The target is a small nuclear ribonucleoprotein Prp3 C-terminal domain-containing protein from Protostomia, or possibly one domain of it.

Target sequence: MGVHVAVYRVKDLFECASAKFKVEANASQLHMTGTVALHRGCCVVVVEGGPKQHAKYKRLMLHRIKWEEDMVKDADGSDVPNSCSLVWEGTVQQRAFGDMKFKVFAIEKQARAHFQSHRVEQYWDLAYSGAVLSQAD

Starting nanobody binder, numbered sequentially along the chain: DVQLVESGGGLVQPGGSLRLSCAASESIIRRHSLAWYRQGPGEQRELVAVISRGGSADYADSVKGRFTISRDNAKNMVYLLMSNLRPEDTAVYYCNRSPYAPWGQGTQVTVSS

Backbone model:
């Protein structure tokens, strides 16, 4: 029996107080562990817990939070709707994180190092590679 | 560029009420959810209430049932109605679109007999 993990990529958690509140409050209420890394253009939410908690959290992240209600800036400064996608889910042997904390990283390598220090740098790489490809358009 | 200006704070007795106001620019009102935060003496700043662009509100457990957040998009205003105030509600209150955006000066609320 393992730990269920989900990794979400969010375009912006810097400018979205309502969404940020829901991300944090629901993880706490569901007793999920995880981390949130904030980097301009690519924010990553990782949650760890049981399958029932993940079903509820997935509904939260993909349906209950109306990400598009918040307009955010893209790389060229244009207003675009915020967005969230599930970039990976699976089962692992052990939790990588404690209680969810929000950390801001000005430099991409520092965000990656945060995940590397928990031996889960692949979570960042999956989310960030998708964010770079989306922005290149 | 003026982004957010808080007002309406003051000295009030326990059990009393106050309404705080946040004047926001039209661009902020049109684009963002807005929240009230507070910082008590020697404490970290904490979120107390948030309202989405569509008007959906959420509250910290410590103020649920006592505080009401609302927005008036036509007037570019967000409000916090505080009822049944307690001494632990004493703080500087701030309005912002997120904890990572620039902060205003805030407005002091003091609940004391």
């Amino acid at each position: 029996m393992g730990v269920h993990v989900a990794v979400y990529r969010v375009k912006d958690l810097f400018e979205c107080a309502s969404a940020k509140f829901k991300v944090e409050a629901n993880a706490s209420q569901l007793h999920m562990t995880g981390t949130v890394a904030l980097h301009r253009g690519c924010c990553v939410v990782v949650v760890e817990g049981g399958p029932k908690q993940h079903a509820k959290y997935k509904r939260l992240m993909l349906h209950r939070i109306k990400w598009e209600e918040d307009m955010v800036k893209d790389a060229d400064g244009s207003d675009v709707p915020n967005s969230c996608s599930l970039v990976w889910e699976g089962t692992v042997q052990q939790r990588a994180f404690g209680d969810m904390k929000f950390k801001v990283f000005a430099i991409e390598k520092q965000a990656r190092a945060h995940f590397q220090s928990h031996r889960v740098e692949q979570y960042w790489d999956l989310a960030y590679s998708g964010a770079v490809l989306s922005q290149a358009d | 560029d003026v982004q957010l200006v808080e007002s309406g704070g003051g000295l009030v007795q326990p059990g009393g009420s106050l309404r705080l106001s946040c004047a926001a620019s039209e661009s902020i009102i049109r684009r963002h959810s807005l929240a009230w935060y507070r910082q008590g003496p020697g404490e970290q700043r904490e979120l107390v209430a948030v309202i989405s662009r569509g008007g959906s509100a959420d509250y910290a457990d410590s103020v649920k049932g006592r505080f009401t957040i609302s927005r008036d998009n036509a007037k570019n205003m967000v409000y916090l109605l505080m009822s049944n105030l307690r001494p632990e509600d004493t703080a500087v209150y701030y309005c912002n679109r997120s904890p990572y955006a620039p902060w205003g000066q805030g407005t002091q609320v003091t609940v004391s007999s």

All structures and binding outcomes here are computed predictions, not measurements.

## Step 1: positions 32 and 53

Problem: The binder's His32 (CDR1) hydrogen-bonds to the backbone of target Glu15, while its Arg53 (CDR2) lies against target Glu69 and bonds to that backbone. With His32→Tyr and Arg53→Tyr, is predicted binding tightened or loosened?

Solution: Greatly loosened, by the look of it. No reliable pose emerges, so neither substitution can be singled out. The starting design remains the incumbent, the best so far.

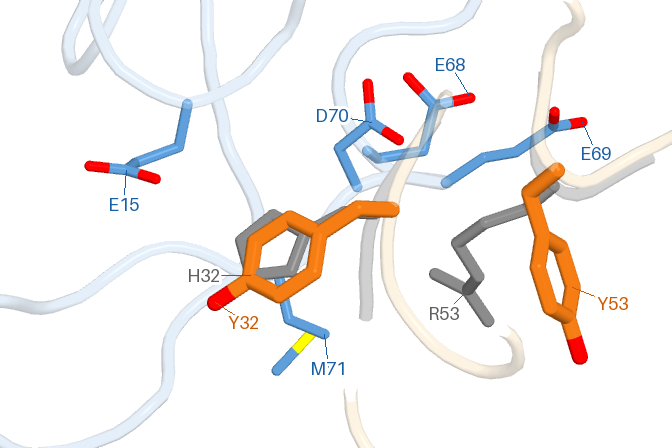
His32→Tyr and Arg53→Tyr near target Glu15, Glu69 and Met71, with old side chains gray, new ones orange and target residues blue. The close-ups each come from a single predicted structure, whose polar contacts are dashed; a bond that most other predictions lack is treated as absent in the text.

## Step 2: position 97

Problem: Arg97 in CDR3 forms a salt bridge with target Glu15 and a backbone hydrogen bond with target Ala17. After Arg97→Gln, is the binder predicted to bind more or less avidly?

Solution: Far less avidly, it seems. Glutamine only grazes target residues 15 to 17, and probably fails because a neutral amide cannot replace the charge pair. The incumbent stays.

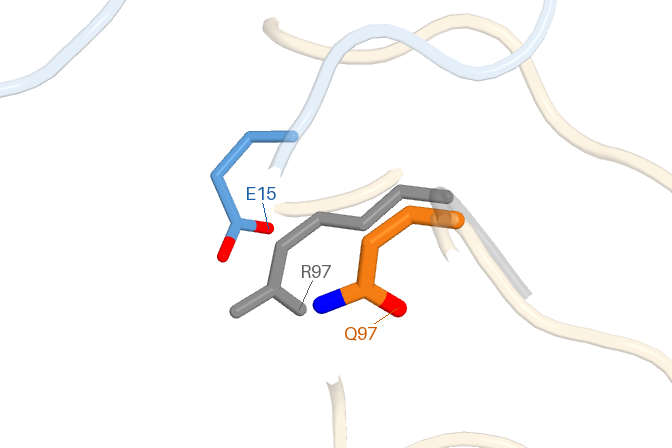
Arg97→Gln beside target Glu15.

## Step 3: position 53

Problem: The binder's Arg53 rests on target Glu69 and hydrogen-bonds to its backbone. Can I order Arg53→Gly without expecting to lose binding?

Solution: Yes, predicted binding improves, making this the incumbent. The Gly53 backbone bonds to target Asp70. The binder's His32 moves from target Glu15 to Met71, and its Arg31 loses both a salt bridge to target Asp79 and a like-charge encounter with Lys73. Removing bulk may let the loops settle better.

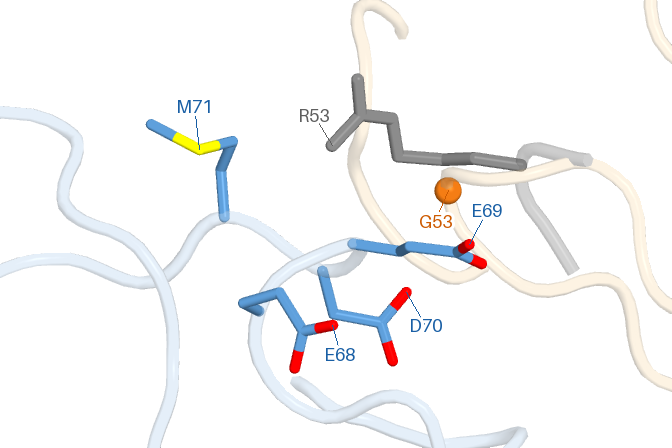
Arg53→Gly near target Glu69, Asp70 and Met71.

## Step 4: position 34

Problem: Leu34 in CDR1 makes no lasting target contact. After Leu34→Asp, is the design a worse predicted binder than the incumbent?

Solution: Yes, far worse, and it is dropped. Aspartate makes no lasting contact either, while neighboring Ser33 trades its bond to the target's Ala17 backbone for one to Asp70. This position usually faces a nanobody's core, where a charge could disturb the loop's support.

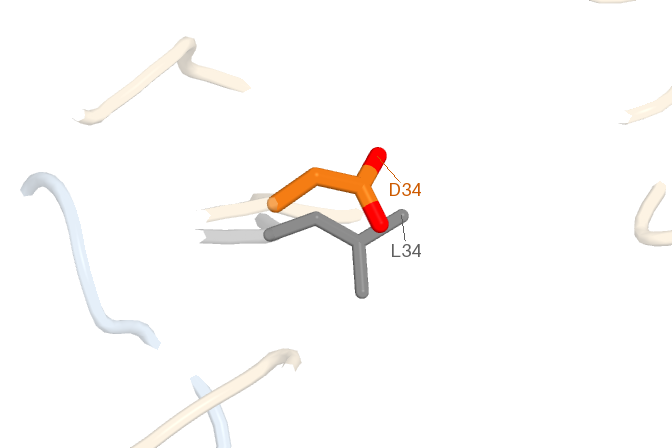
Leu34→Asp, with no target residue near enough to draw.

## Step 5: position 35

Problem: Ala35 in CDR1 just brushes target Ala17. With Ala35→Val, is predicted binding tightened or loosened?

Solution: Sharply loosened, so the incumbent stands. Valine gains no real contact, and the binder loses backbone-directed hydrogen bonds from Ser33 and Arg97 to target Ala17, and from His32 to target Met71. The branched side chain may crowd a close fit.

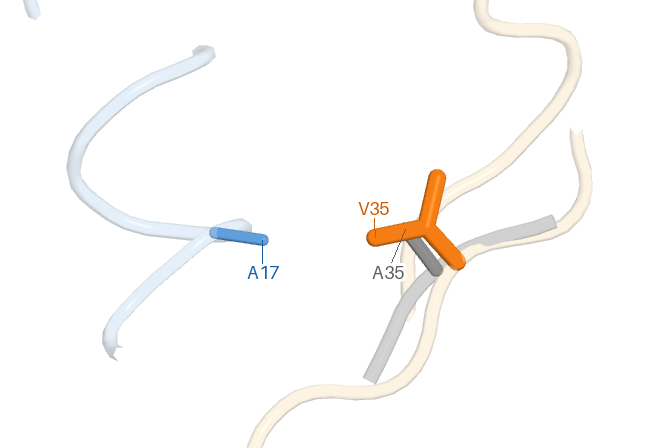
Ala35→Val beside target Ala17.

## Step 6: positions 32 and 99

Problem: The binder's His32 now touches target Met71 and bonds to its backbone, and Pro99 in CDR3 leans on target Lys20. After His32→Tyr and Pro99→Glu, is modelled binding more or less avid?

Solution: More avid, and both substitutions enter the incumbent. Tyr32 lies against target Met71 and hydrogen-bonds to Asp79, while Glu99 forms a salt bridge with target Lys20. Either could account for the gain. Since Tyr32 is accommodated here, Tyr53 or the pairing becomes the likelier trouble in step 1.

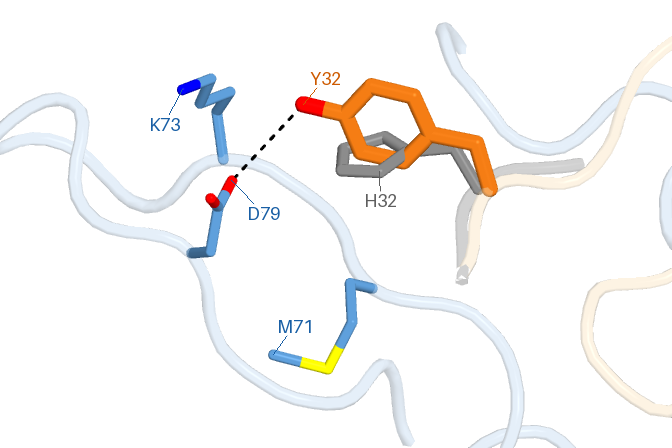
His32→Tyr near target Met71, Lys73 and Asp79.

## Step 7: position 30

Problem: Arg30 in CDR1 has no persistent contact with the target. Can I order Arg30→Met without expecting to lose binding?

Solution: Yes, binding is predicted to improve, and Met30 joins the incumbent. It has no persistent contact either, but the binder's Tyr32 now also reaches target Val72. The benefit may be indirect, through loop shape; the contacts leave the cause unclear.

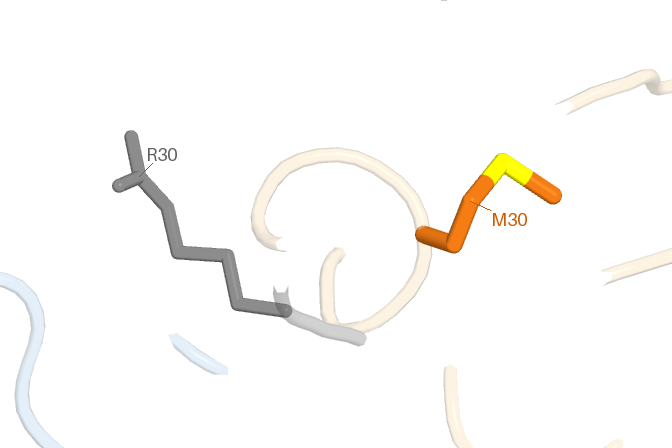
Arg30→Met, with the old binder laid onto the new pose and no target residue close enough to draw.

## Step 8: position 31

Problem: Arg31 in CDR1 rests against target Met71, and their backbones share a hydrogen bond. Does Arg31→Phe make a worse predicted binder than the incumbent?

Solution: Yes, it is worse and is set aside. Phenylalanine keeps both interactions, so contacts do not explain the loss. A flexible or positive side chain may suit this spot better.

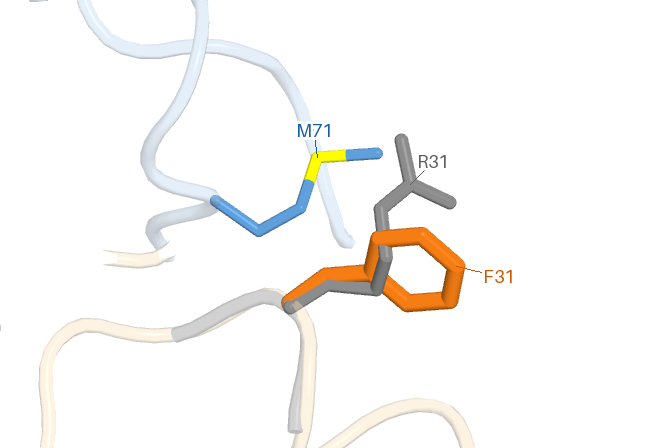
Arg31→Phe beside target Met71.

## Step 9: position 53

Problem: Gly53 in CDR2 bonds to target Asp70 through its backbone. With Gly53→Ala, is predicted binding tightened or loosened?

Solution: Seemingly neither, and the incumbent keeps glycine. Alanine preserves the bond and adds contact with target Asp70, suggesting that smallness matters more than glycine's special flexibility.

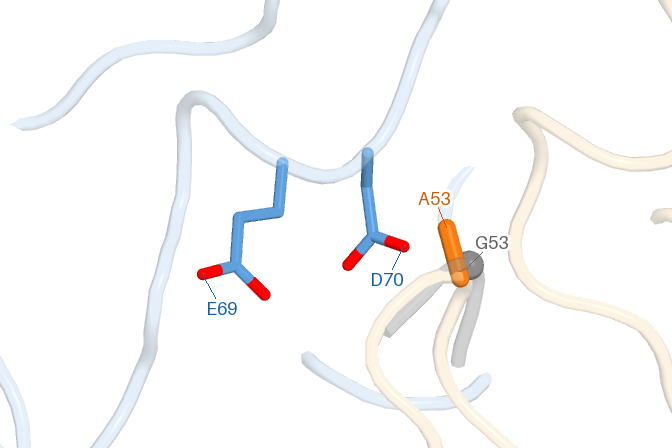
Gly53→Ala near target Glu69 and Asp70.

## Step 10: position 32

Problem: The binder's Tyr32 covers target Met71, Val72 and Asp79, hydrogen-bonding to the last. After Tyr32→Phe, is modelled binding more or less avid?

Solution: Apparently neither, so tyrosine stays. Phenylalanine loses the hydrogen bond but touches the same three target residues, plus Glu15 and Lys73. The hydroxyl looks dispensable while the ring remains.

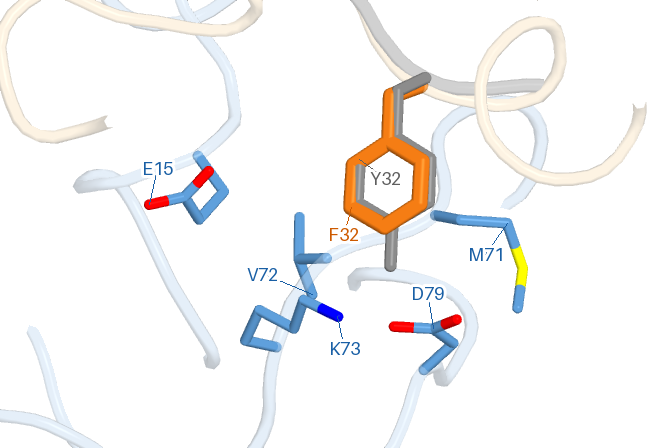
Tyr32→Phe among target Glu15, Met71, Val72, Lys73 and Asp79.

## Step 11: positions 59 and 97

Problem: Tyr59 in CDR2 skims target Phe21, and the binder's Arg97 pairs with target Glu15. Can I order Tyr59→Phe with Arg97→Asn without expecting to lose binding?

Solution: No, predicted binding drops steeply, and neither is kept. Phe59 still skims target Phe21, while Asn97 makes only glancing contact with target residues 14 to 17. The substitutions are not separated, but step 2 points toward the lost salt bridge.

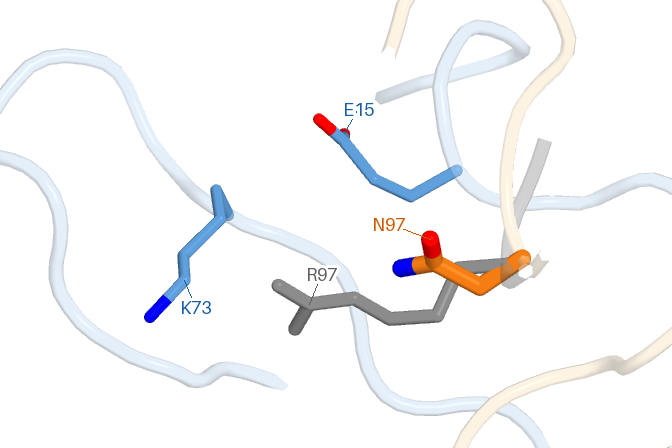
Arg97→Asn near target Glu15 and Lys73.

## Step 12: position 32

Problem: The binder's Tyr32 spans target Met71, Val72 and Asp79. After Tyr32→Val, is the design a worse predicted binder than the incumbent?

Solution: Yes, it is worse, and tyrosine is retained. Valine reaches only target Met71, and the binder's Ser33 loses its bond to the target's Ala17 backbone. Given phenylalanine's result, this stretch of target strand seems to favor a broad ring over a short hydrophobic group.

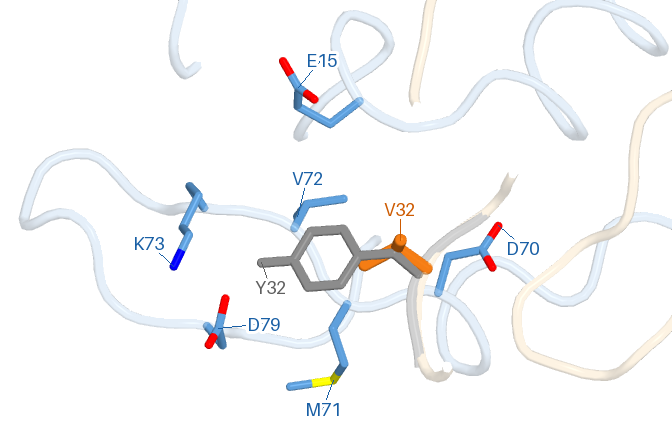
Tyr32→Val near target Met71, Val72 and Asp79.

## Step 13: position 101

Problem: Ala101 in CDR3 lightly touches target Glu15. With Ala101→Leu, is predicted binding tightened or loosened?

Solution: Neither, by the look of it, and the incumbent is unchanged. Leucine makes fuller contact with target Glu15, but a greasy group probably gains little against a charged residue.

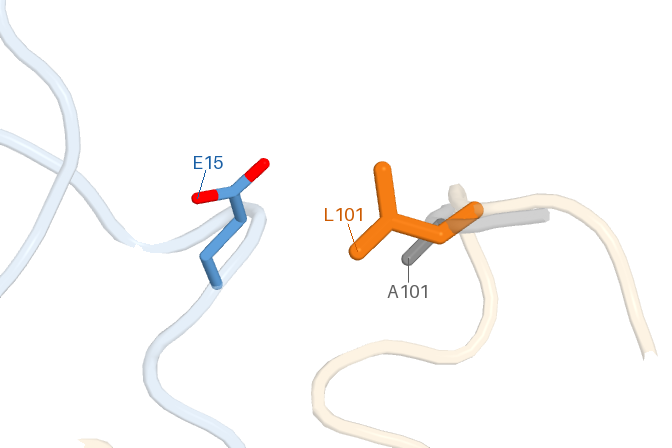
Ala101→Leu beside target Glu15.

## Step 14: position 31

Problem: The binder's Arg31 meets target Met71 through packing and a backbone hydrogen bond. After Arg31→Lys, is modelled binding more or less avid?

Solution: It looks unchanged, so arginine stays. Lysine keeps both interactions. So does phenylalanine, which fares worse, hinting that charge or flexibility is what counts.

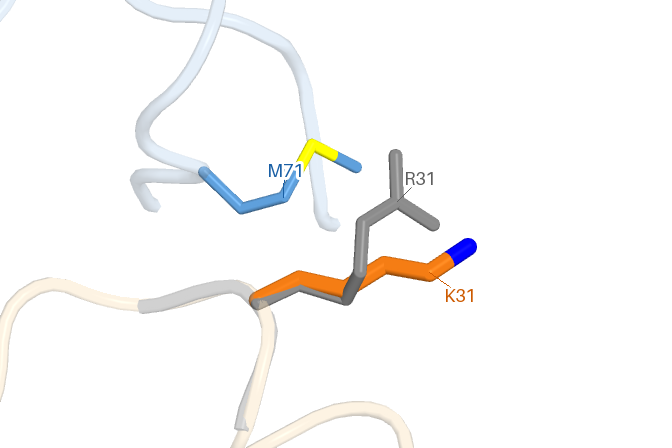
Arg31→Lys beside target Met71.

## Step 15: positions 54 and 100

Problem: Gly54 in CDR2 grazes target Glu69, while Tyr100 in CDR3 nestles against target Phe14, Lys20, Leu38 and Val104. Can I order Gly54→Arg with Tyr100→Leu without expecting to lose binding?

Solution: No, predicted binding falls, and the incumbent holds. Arg54 gains a salt bridge with target Glu69 but sits near the like charge of Lys66. Leu100 retains only target Phe14, and the binder's Ser98 loses its bond to that residue's backbone. An underfilled hydrophobic patch is a plausible cause, though Arg54 may contribute.

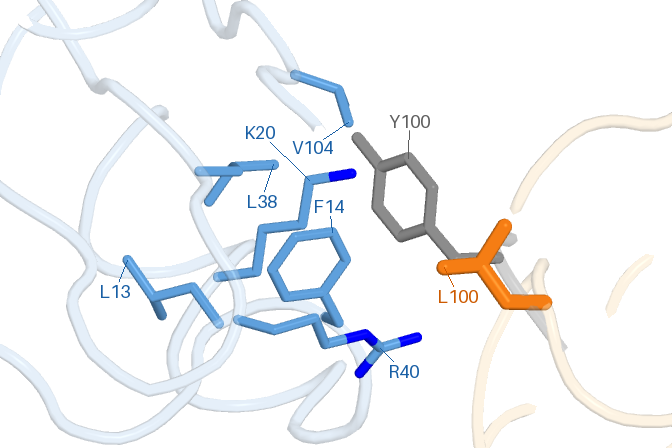
Tyr100→Leu near target Phe14, Lys20, Leu38 and Val104.

## Step 16: positions 53 and 58

Problem: In CDR2, Gly53 bonds to target Asp70, and Asp58 touches target Phe21 and forms a salt bridge with Lys22. Do Gly53→Asp and Asp58→Thr make a worse predicted binder than the incumbent?

Solution: Yes, much worse, and both are discarded. There is no trustworthy pose. Asp53 could repel target Glu69 and Asp70, and Thr58 lacks the charge to pair with target Lys22, but their effects cannot be separated.

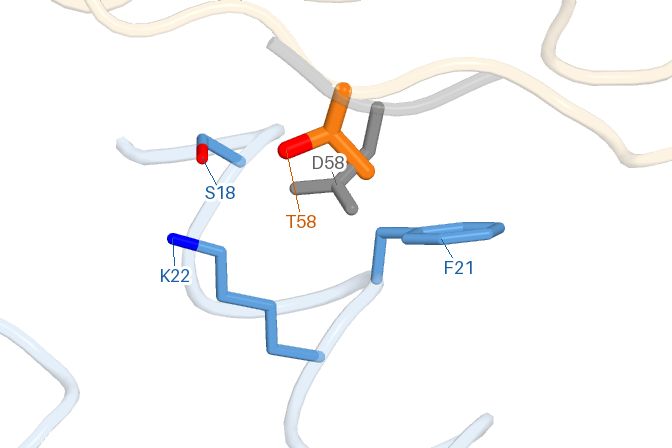
Asp58→Thr near target Ser18, Phe21 and Lys22.

## Step 17: position 59

Problem: Tyr59 in CDR2 has only marginal contact with target Phe21. With Tyr59→His, is predicted binding tightened or loosened?

Solution: Seemingly neither, so tyrosine remains. Histidine is just as peripheral. This tolerance further implicates position 97 in step 11.

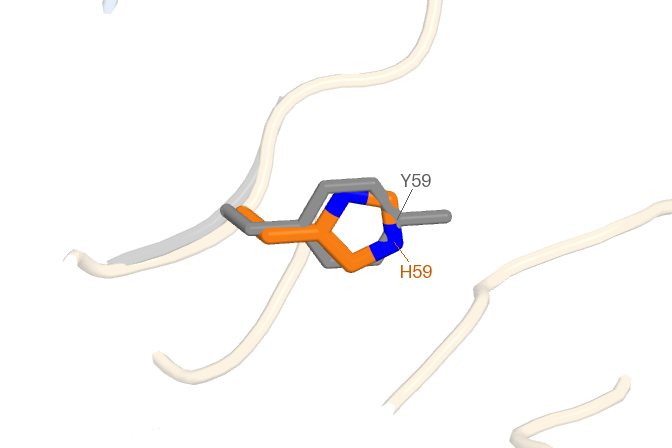
Tyr59→His, with no target residue within drawing range.

## Step 18: positions 33 and 52

Problem: Ser33 in CDR1 touches target Cys16 and Ser18 and hydrogen-bonds to the backbone of Ala17 and Ser18. Ser52 in CDR2 brushes target Ser18 and Asp70. After Ser33→Thr and Ser52→Asp, is modelled binding more or less avid?

Solution: Far less avid, it seems, and neither is adopted. The pose is too uncertain to read. Threonine's extra methyl might crowd the target's helix, or Asp52 might repel target Asp70.

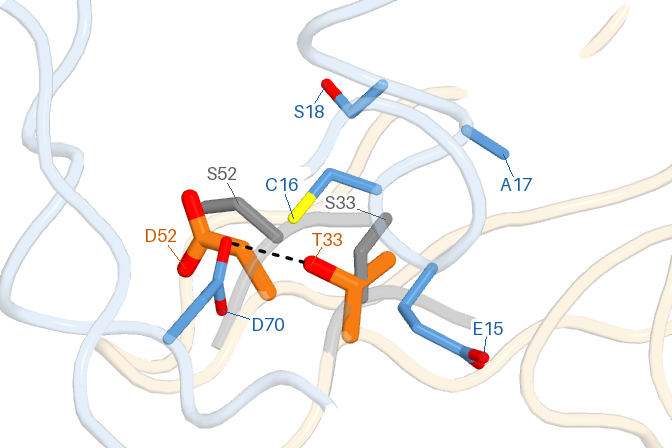
Ser33→Thr and Ser52→Asp near target Cys16, Ala17, Ser18 and Asp70.

## The best design and what the target favors

The overall best comes from step 7 and carries Arg30→Met, His32→Tyr, Arg53→Gly and Pro99→Glu. It is predicted to bind far better than the start, with a confidently modelled interface.

Final sequence: DVQLVESGGGLVQPGGSLRLSCAASESIIMRYSLAWYRQGPGEQRELVAVISGGGSADYADSVKGRFTISRDNAKNMVYLLMSNLRPEDTAVYYCNRSEYAPWGQGTQVTVSS

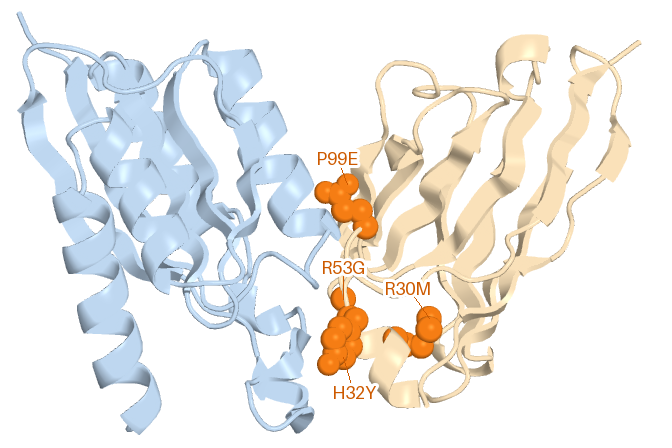
The whole final complex, with the target pale blue, the binder pale orange and side chains that differ from the start as orange spheres.

The predictions favor matching the target's charges, most clearly with binder Arg97 opposite target Glu15. Binder Glu99 and Asp58 also pair with target Lys20 and Lys22, though neither is tested alone. They favor an aromatic ring at binder position 32 over target Met71 and Val72, and probably Tyr100 in the patch around target Phe14, Leu38 and Val104. Binder Leu47 and Val50 cover target Phe21 but are untested.

Small binder residues are preferred where the chains come close: glycine or alanine at 53, alanine at 35, and probably serine at 33. Arginine or lysine suits binder position 31, and methionine outdoes arginine at 30, while 59 and 101 tolerate the changes tried. The predictions argue against neutral amides at 97, a charge at 34, phenylalanine at 31, valine at 32 or 35 and, more tentatively, acidic side chains facing target Glu69 and Asp70.